Designing a minibinder against archaeal CutA

How does a small protein grip a surface where aromatic rings and prolines lie among charged side chains? This site on CutA, an archaeal divalent-cation tolerance protein, offers nonpolar surface to bury, but the polar groups beside it need partners if they lose their water. All structures and binding effects described here are computed, and none has been measured.

Target sequence: MMKPAVIISTYPDKKSVTRVANKMVKEKIAACVNVTKISSIYSWQGKIENTDEFLAIFKTSQKNKARLKKEIKNTHPYKVPEIAEINVIDINKPYLAWLGSSTL

Starting binder, 87 residues: GLDESKITDEEMPELLKMTPEHLEEGPHPYPIVLKRVKEMSLSQQKRFIEGMEAEMKKQGITSKTFNSLLESLKDIVEEKKAAIAAQ

Backbone model:
């Protein structure tokens, strides 16, 4: 049975996240990428910042996750981007079948 | 109005100074710079981009991250121009 993988990353603007998401789906490195605008709250140089970013959730397979991580890093506008893997403990079988048929 | 600024001309040099060095250390300076430039008037935005380009040239910076940031900043300027023109 194919096993899913989820990778998350954040982007500075809609244009950059859309460009990367389109590439990953077109090349079948990801089956789907969910994109949402977020507010990022963090401390930077002693000050609490609140900036707009775009969260990308890349849906792929365990087989393709290493390639996906590499491509996200190579295309990312940030020098040190967040690229985090999230374990999928369970997923409904019809969606998993679609994910498998939509990726390399 | 649409072209009002929350950024003083005195703040511009500090923002320009911060960008090159800190941008290479992580993701945080990138969205901070975008936020601050969006708060500028159109004339300030153009001056910031010119200053950013000059600073990159002066320091010999040609990184992918800086090129991406400049692309984003130019898009912000074009969006501001369009918003003003739509008034």
């Amino acid at each position: 049975m194919m096993k899913p993988a989820v990778i998350i990353s954040t982007y500075p603007d809609k244009k950059s996240v859309t460009r990367v998401a389109n590439k990953m789906v077109k090349e079948k490195i990801a089956a789907c990428v969910n994109v949402t605008k977020i507010s990022s709250i963090y401390s930077w140089q002693g000050k609490i910042e609140n900036t707009d970013e775009f969260l990308a959730i890349f849906k792929t397979s365990q087989k393709n996750k290493a390639r996906l991580k590499k491509e996200i890093k190579n295309t990312h506008p940030y020098k040190v981007p967040e690229i985090a893997e999230i374990n999928v403990i369970d997923i409904n079988k019809p969606y998993l079948a679609w994910l498998g048929s939509s990726t390399l | 109005g649409l072209d009002e600024s929350k950024i003083t001309d005195e703040e511009m040099p500090e923002l320009l100074k911060m960008t090159p060095e800190h941008l290479e250390e992580g993701p945080h300076p990138y969205p901070i710079v975008l936020k601050r430039v969006k708060e500028m008037s159109l004339s300030q935005q153009k001056r910031f981009i010119e200053g950013m380009e000059a600073e990159m040239k002066k320091q010999g910076i040609t990184s992918k991250t800086f090129n991406s940031l400049l692309e984003s900043l130019k898009d912000i300027v074009e969006e501001k121009k369009a918003a003003i023109a739509a008034q």

At the start, binder H22 in helix 1 and the loop from P27 to P29 meet target Y42, W44 and Y78. Binder helix 2 extends that cover toward target P12 and T51, while helix 4 supplies mostly polar contacts. Each design makes swaps in the incumbent, the best binder so far. Residues belong to the binder unless marked as the target's.

What happens when the starting binder takes T8S, H22N, Y30F and D75N?

Prediction: The design scores far below the start and is dropped. No reliable pose emerges, so only the old contacts offer clues. H22 lies against target W44 and hydrogen-bonds to target Q45, while D75 forms a salt bridge with target K15. Asparagine has neither the ring nor the charge, so either loss could matter.

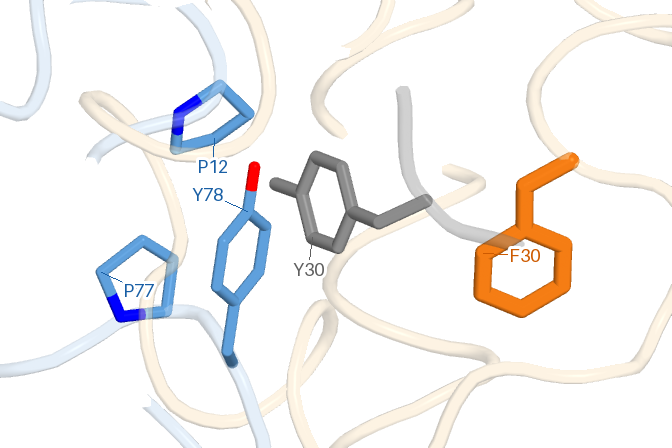
Y30F laid onto the earlier pose near target P12, P77 and Y78, with the old side chain gray, the new one orange and target residues blue. Dashes in these pictures mark polar contacts in a single prediction; the text counts only contacts that most of the models share.

How does Y30F fare when paired with K64L?

Prediction: Predicted affinity increases, and this becomes the incumbent. Without the hydroxyl, F30 still rests on target P12 and Y78, though no longer on target P77. Position 64 trades a hydrogen bond to the backbone of target N74 for packing against target T75, whose methyl group plausibly suits leucine. Elsewhere, R36 gains a salt bridge with target E49, and H22 stops packing against target W44. Neither swap can be credited alone.

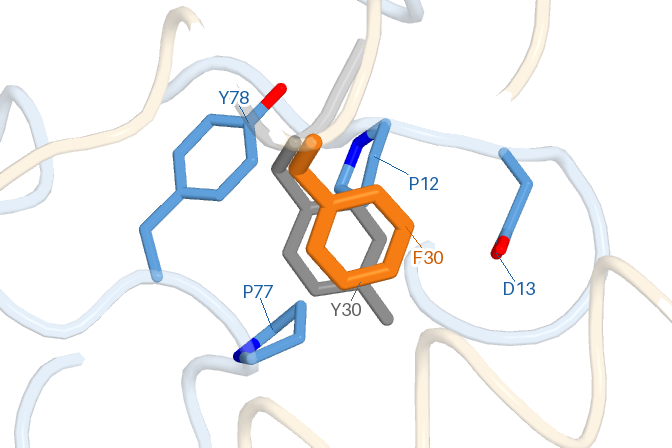
Y30F beside target P12, D13, P77 and Y78.

What follows from P29K, R36L, L64I and S72A?

Prediction: The effect on modelled binding is strongly negative, and the incumbent stays. The complex cannot be placed with confidence. The swaps put a charge where P29 meets target W44, and remove the groups that pair R36 with target E49 and S72 with target D13. They also move the branch point of the side chain facing target T75.

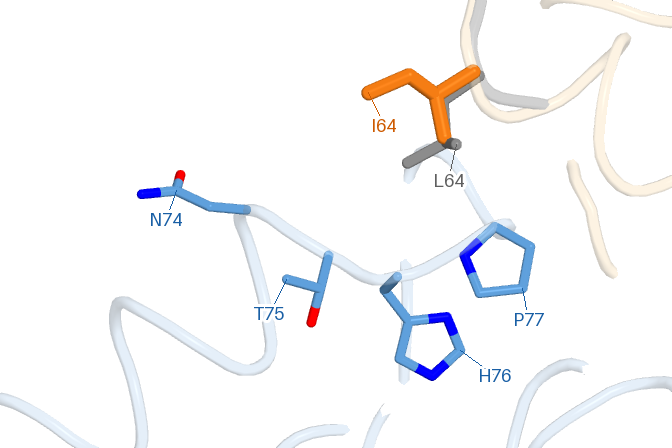
L64I laid onto the earlier pose, near target N74, T75, H76 and P77.

How do P31T and T65Y affect binding?

Prediction: They are expected to reduce affinity greatly and are not kept. In the incumbent, P31 nestles against target T51, E53 and Y78, and T65 hydrogen-bonds to the backbone of target P77. Tyrosine holds its hydroxyl much farther out than threonine and may miss that bond, but the new pose is too uncertain to tell.

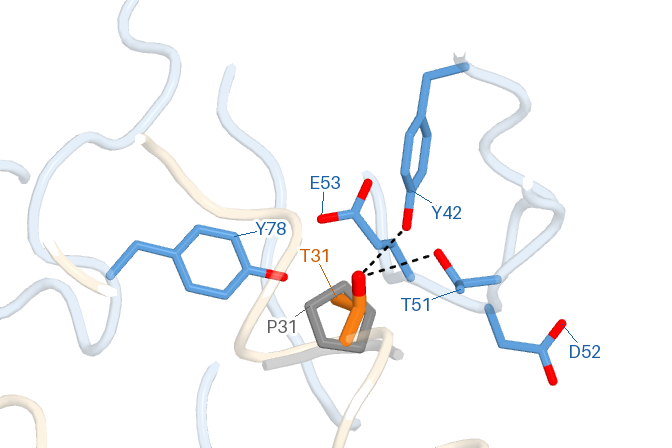
P31T among target Y42, T51, E53 and Y78.

What about L34F with D75E?

Prediction: This design falls far below the incumbent, with no dependable pose. L34 touches target P12, and D75 pairs with target K15. Both swaps preserve chemical character while enlarging the side chain, which suggests that size matters at one or both positions.

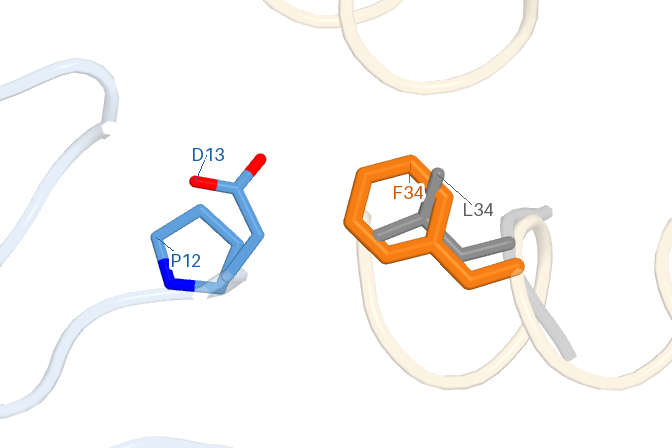
L34F laid onto the earlier pose, beside target P12 and D13.

Where do M12A, P20F and P31L leave the binder?

Prediction: They are predicted to strengthen binding, and all three carry forward. L31 keeps proline's partners and also reaches target P12, perhaps burying more nonpolar surface. H22 regains target W44 as H28 loses it, and a salt bridge from E24 to target K79 disappears. Positions 12 and 20 make no lasting target contact, though they could contribute indirectly.

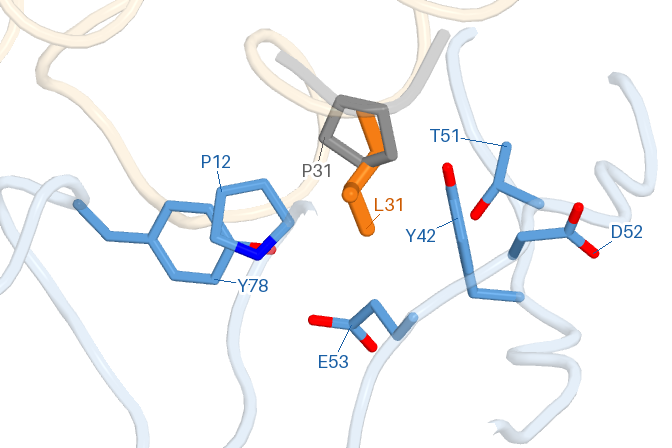
P31L among target P12, T51, E53 and Y78.

What is the effect of H22W and D75E?

Prediction: Predicted affinity decreases, so the incumbent stands. W22 lies against target W44 as histidine does, and its larger ring finds no new partner. E75 only grazes target K15, where aspartate forms a salt bridge. The extra methylene may put the charge in a less useful place.

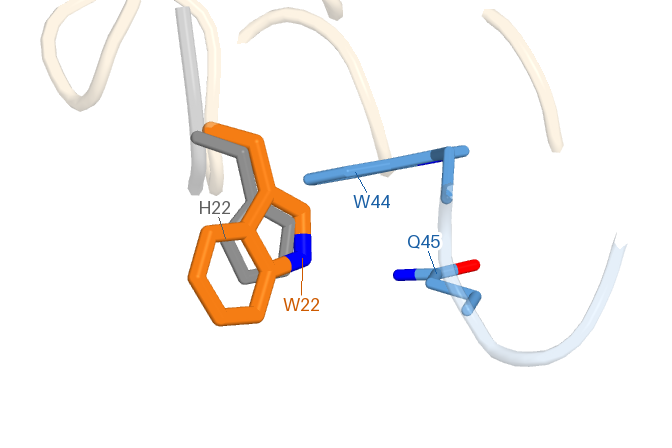
H22W beside target W44 and Q45.

How does a design with H22W, P27W, I32V and S68L compare?

Prediction: It scores far below the incumbent and has no trustworthy pose. Bulk is added where H22, P27 and S68 already meet target W44, Y78 and P77, respectively, while valine shortens the side chain touching target W44 and E49. Crowding and lost packing are both possible causes.

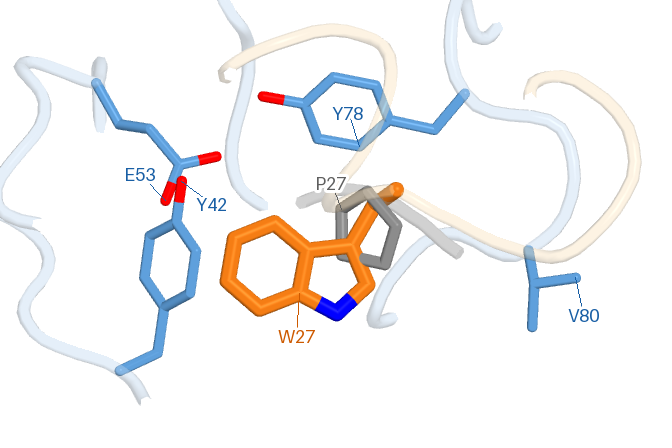
P27W near target Y42, E53, Y78 and V80.

What comes of H28P, L31P, M52L and V77Y?

Prediction: The set is expected to enhance affinity and becomes the incumbent. P28 touches target Y42 and W44, whereas histidine reaches only the former, and proline may also stiffen the loop. M18 now joins in against target W44. The restored P31 gives up target P12, so that contact from position 31 appears dispensable. L52 and Y77 have no steady target contacts to explain any contribution.

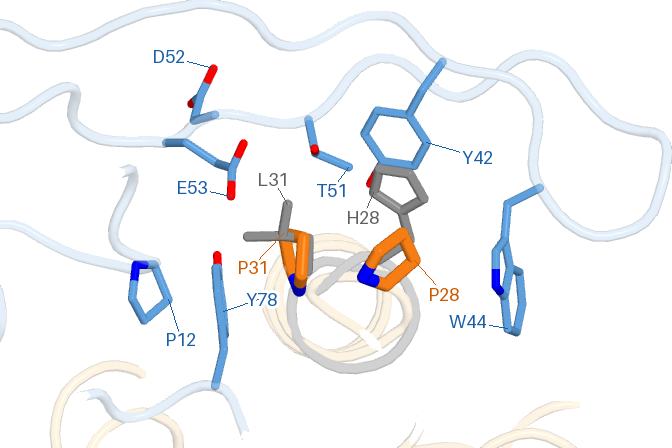
L31P and H28P with target P12, Y42, W44, T51, E53 and Y78.

Which way do I32L and T65Y move the design?

Prediction: Expected affinity drops sharply, and neither swap is kept. L32 retains target W44 and E49 but exchanges target Y42 for target T51, which K35 now also touches. Y65 lies against target Y78 and K79 but loses threonine's hydrogen bonds to the backbone of target P77 and K79. The new packing seems a poor substitute for those bonds, the aromatic contact, or both.

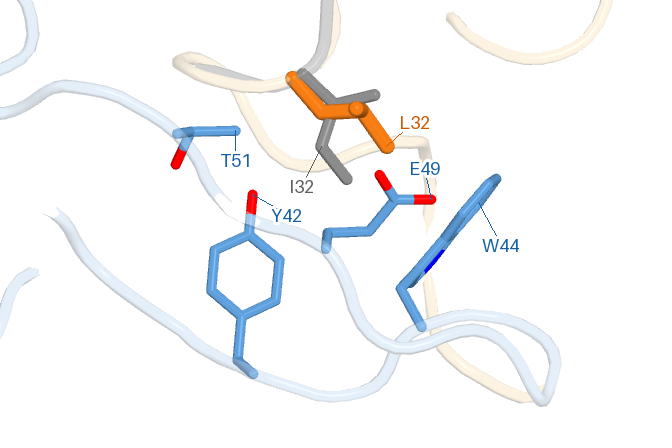
I32L among target Y42, W44, E49 and T51.

What do H22T, F30Y and V37F do together?

Prediction: They are predicted to weaken binding and are set aside. T22 still touches target W44 but lacks the hydrogen bond to target Q45, perhaps because it is too short. Y30 keeps the partners that F30 has in this incumbent, target P12, P77 and Y78. F37 makes no steady target contact, and P27 picks up target V80 without rescuing the design.

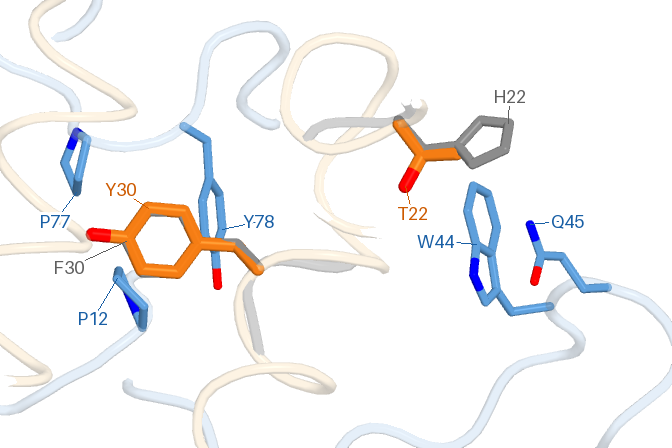
F30Y and H22T with target P12, W44, Q45, P77 and Y78.

How does the binder respond to E25D, P27T, P28V and L64E?

Prediction: It scores below the incumbent. T27 leaves target Y78 and only brushes target W44, V28 loses target Y42, and D25 gives up a faint touch on target V80. E64 lets go of target T75, and neighbouring T65 loses its hold on target P77 and K79. A looser loop or a charge in place of leucine could each be responsible.

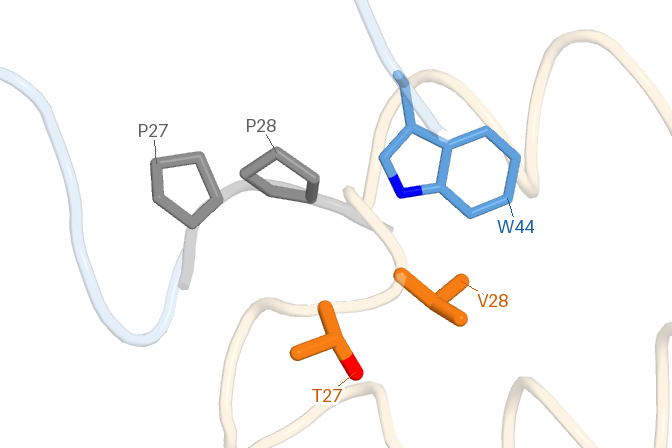
P27T and P28V near target W44, with the old binder laid onto the new pose.

What results from F30M, P31A and K35W?

Prediction: The predicted effect is large and negative, leaving the incumbent in place. M30 keeps the ring's partners, but A31 only skims target Y42, T51 and Y78, probably being too small to fill proline's space. W35 replaces a hydrogen bond to the backbone of target N50 with packing against target T51 and D52.

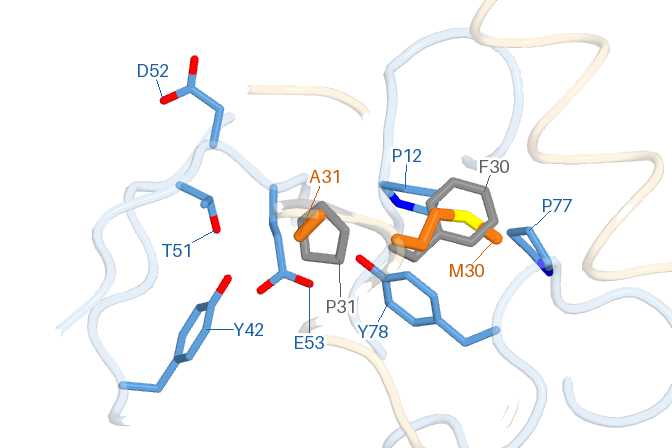
F30M and P31A with target P12, Y42, T51, E53, P77 and Y78.

Where does a design carrying E24R, L64E and E71D land?

Prediction: It scores far below the incumbent. D71 loses the salt bridges to target K15 and R19, presumably for lack of reach. R24 makes only glancing contact with target K79, a like charge, and I32 slips off target Y42. Once again E64 leaves target T75 while T65 loses target P77, which suggests that glutamate unsettles this stretch.

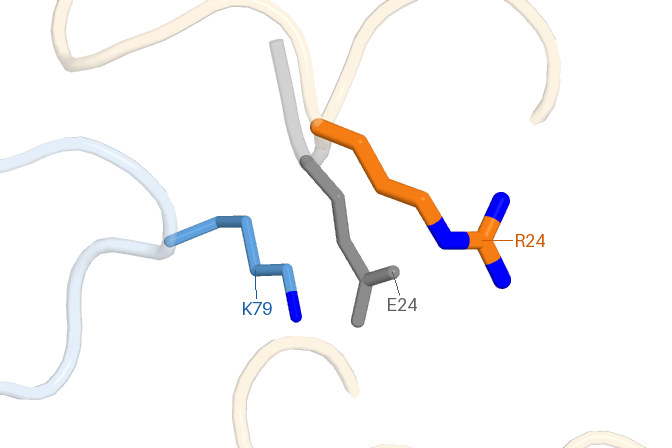
E24R beside target K79.

What do D9E and F30Y bring?

Prediction: Predicted affinity is essentially unchanged, and the incumbent is retained. Position 9 has no steady target contact, and either ring at position 30 covers target P12, P77 and Y78. The hydroxyl seems to matter little, hinting that the earlier outcomes involving this exchange owe more to the accompanying swaps.

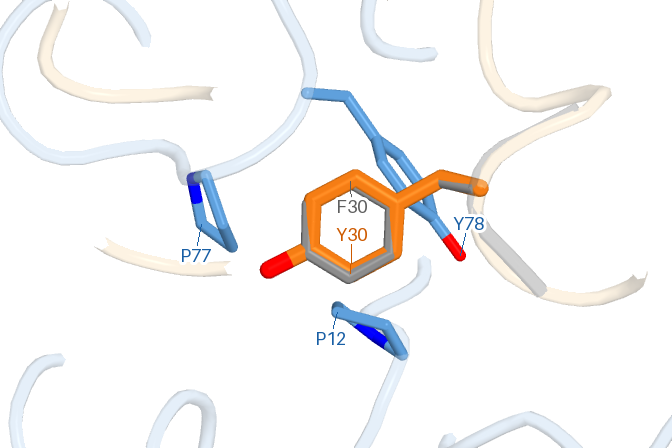
F30Y beside target P12, P77 and Y78.

How do P29A, F30E and I32Y fare?

Prediction: They are expected to reduce affinity severely and are rejected. No reliable pose is found. Plausibly, alanine offers target W44 less surface, glutamate is costly to bury against target P12, P77 and Y78, and tyrosine crowds the space by target Y42 and W44.

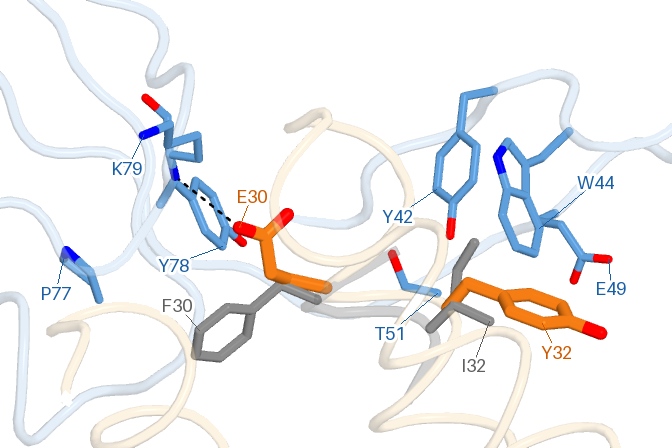
I32Y and F30E with target Y42, W44, E49, P77 and Y78.

The best design overall is the incumbent established by H28P, L31P, M52L and V77Y. It scores far above the start, from which it differs by M12A, P20F, H28P, Y30F, M52L, K64L and V77Y, and its complex is modelled with confidence.

Final sequence: GLDESKITDEEAPELLKMTFEHLEEGPPPFPIVLKRVKEMSLSQQKRFIEGLEAEMKKQGITSLTFNSLLESLKDIYEEKKAAIAAQ

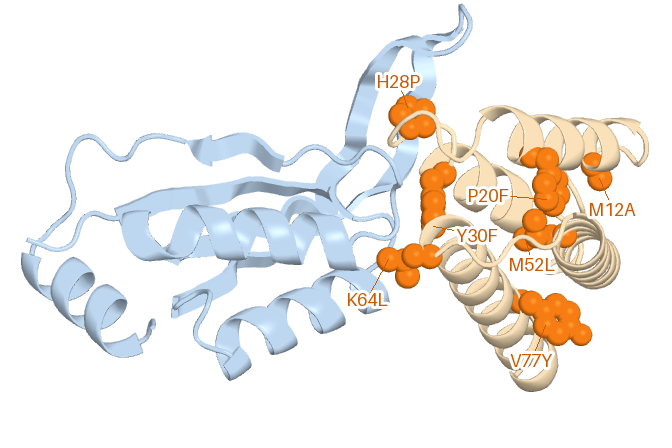
The final complex, with the target pale blue, the binder pale orange and side chains that differ from the start as orange spheres.

Against this target, the predictions favor a compact, largely nonpolar surface at binder positions 27 to 32, although grouped swaps make each individual preference an inference. Prolines at 27 to 29 and isoleucine at 32 cover target Y42, W44 and Y78. Phenylalanine or tyrosine at 30 spans target P12, P77 and Y78, and position 31 accepts proline or leucine. Histidine at 22 combines packing against target W44 with a hydrogen bond to target Q45.

Around that core, they favor leucine at 34 and 64, and polar groups of suitable length: K35 and T65 for the target backbone, S72 for target D13, E71 for target K15 and R19, and D75 for target K15. They argue against glutamate at 30 or 64, alanine or threonine at 31, bulky aromatics at 27, 32, 34, 35 or 65, and exchanging aspartate and glutamate at 71 or 75.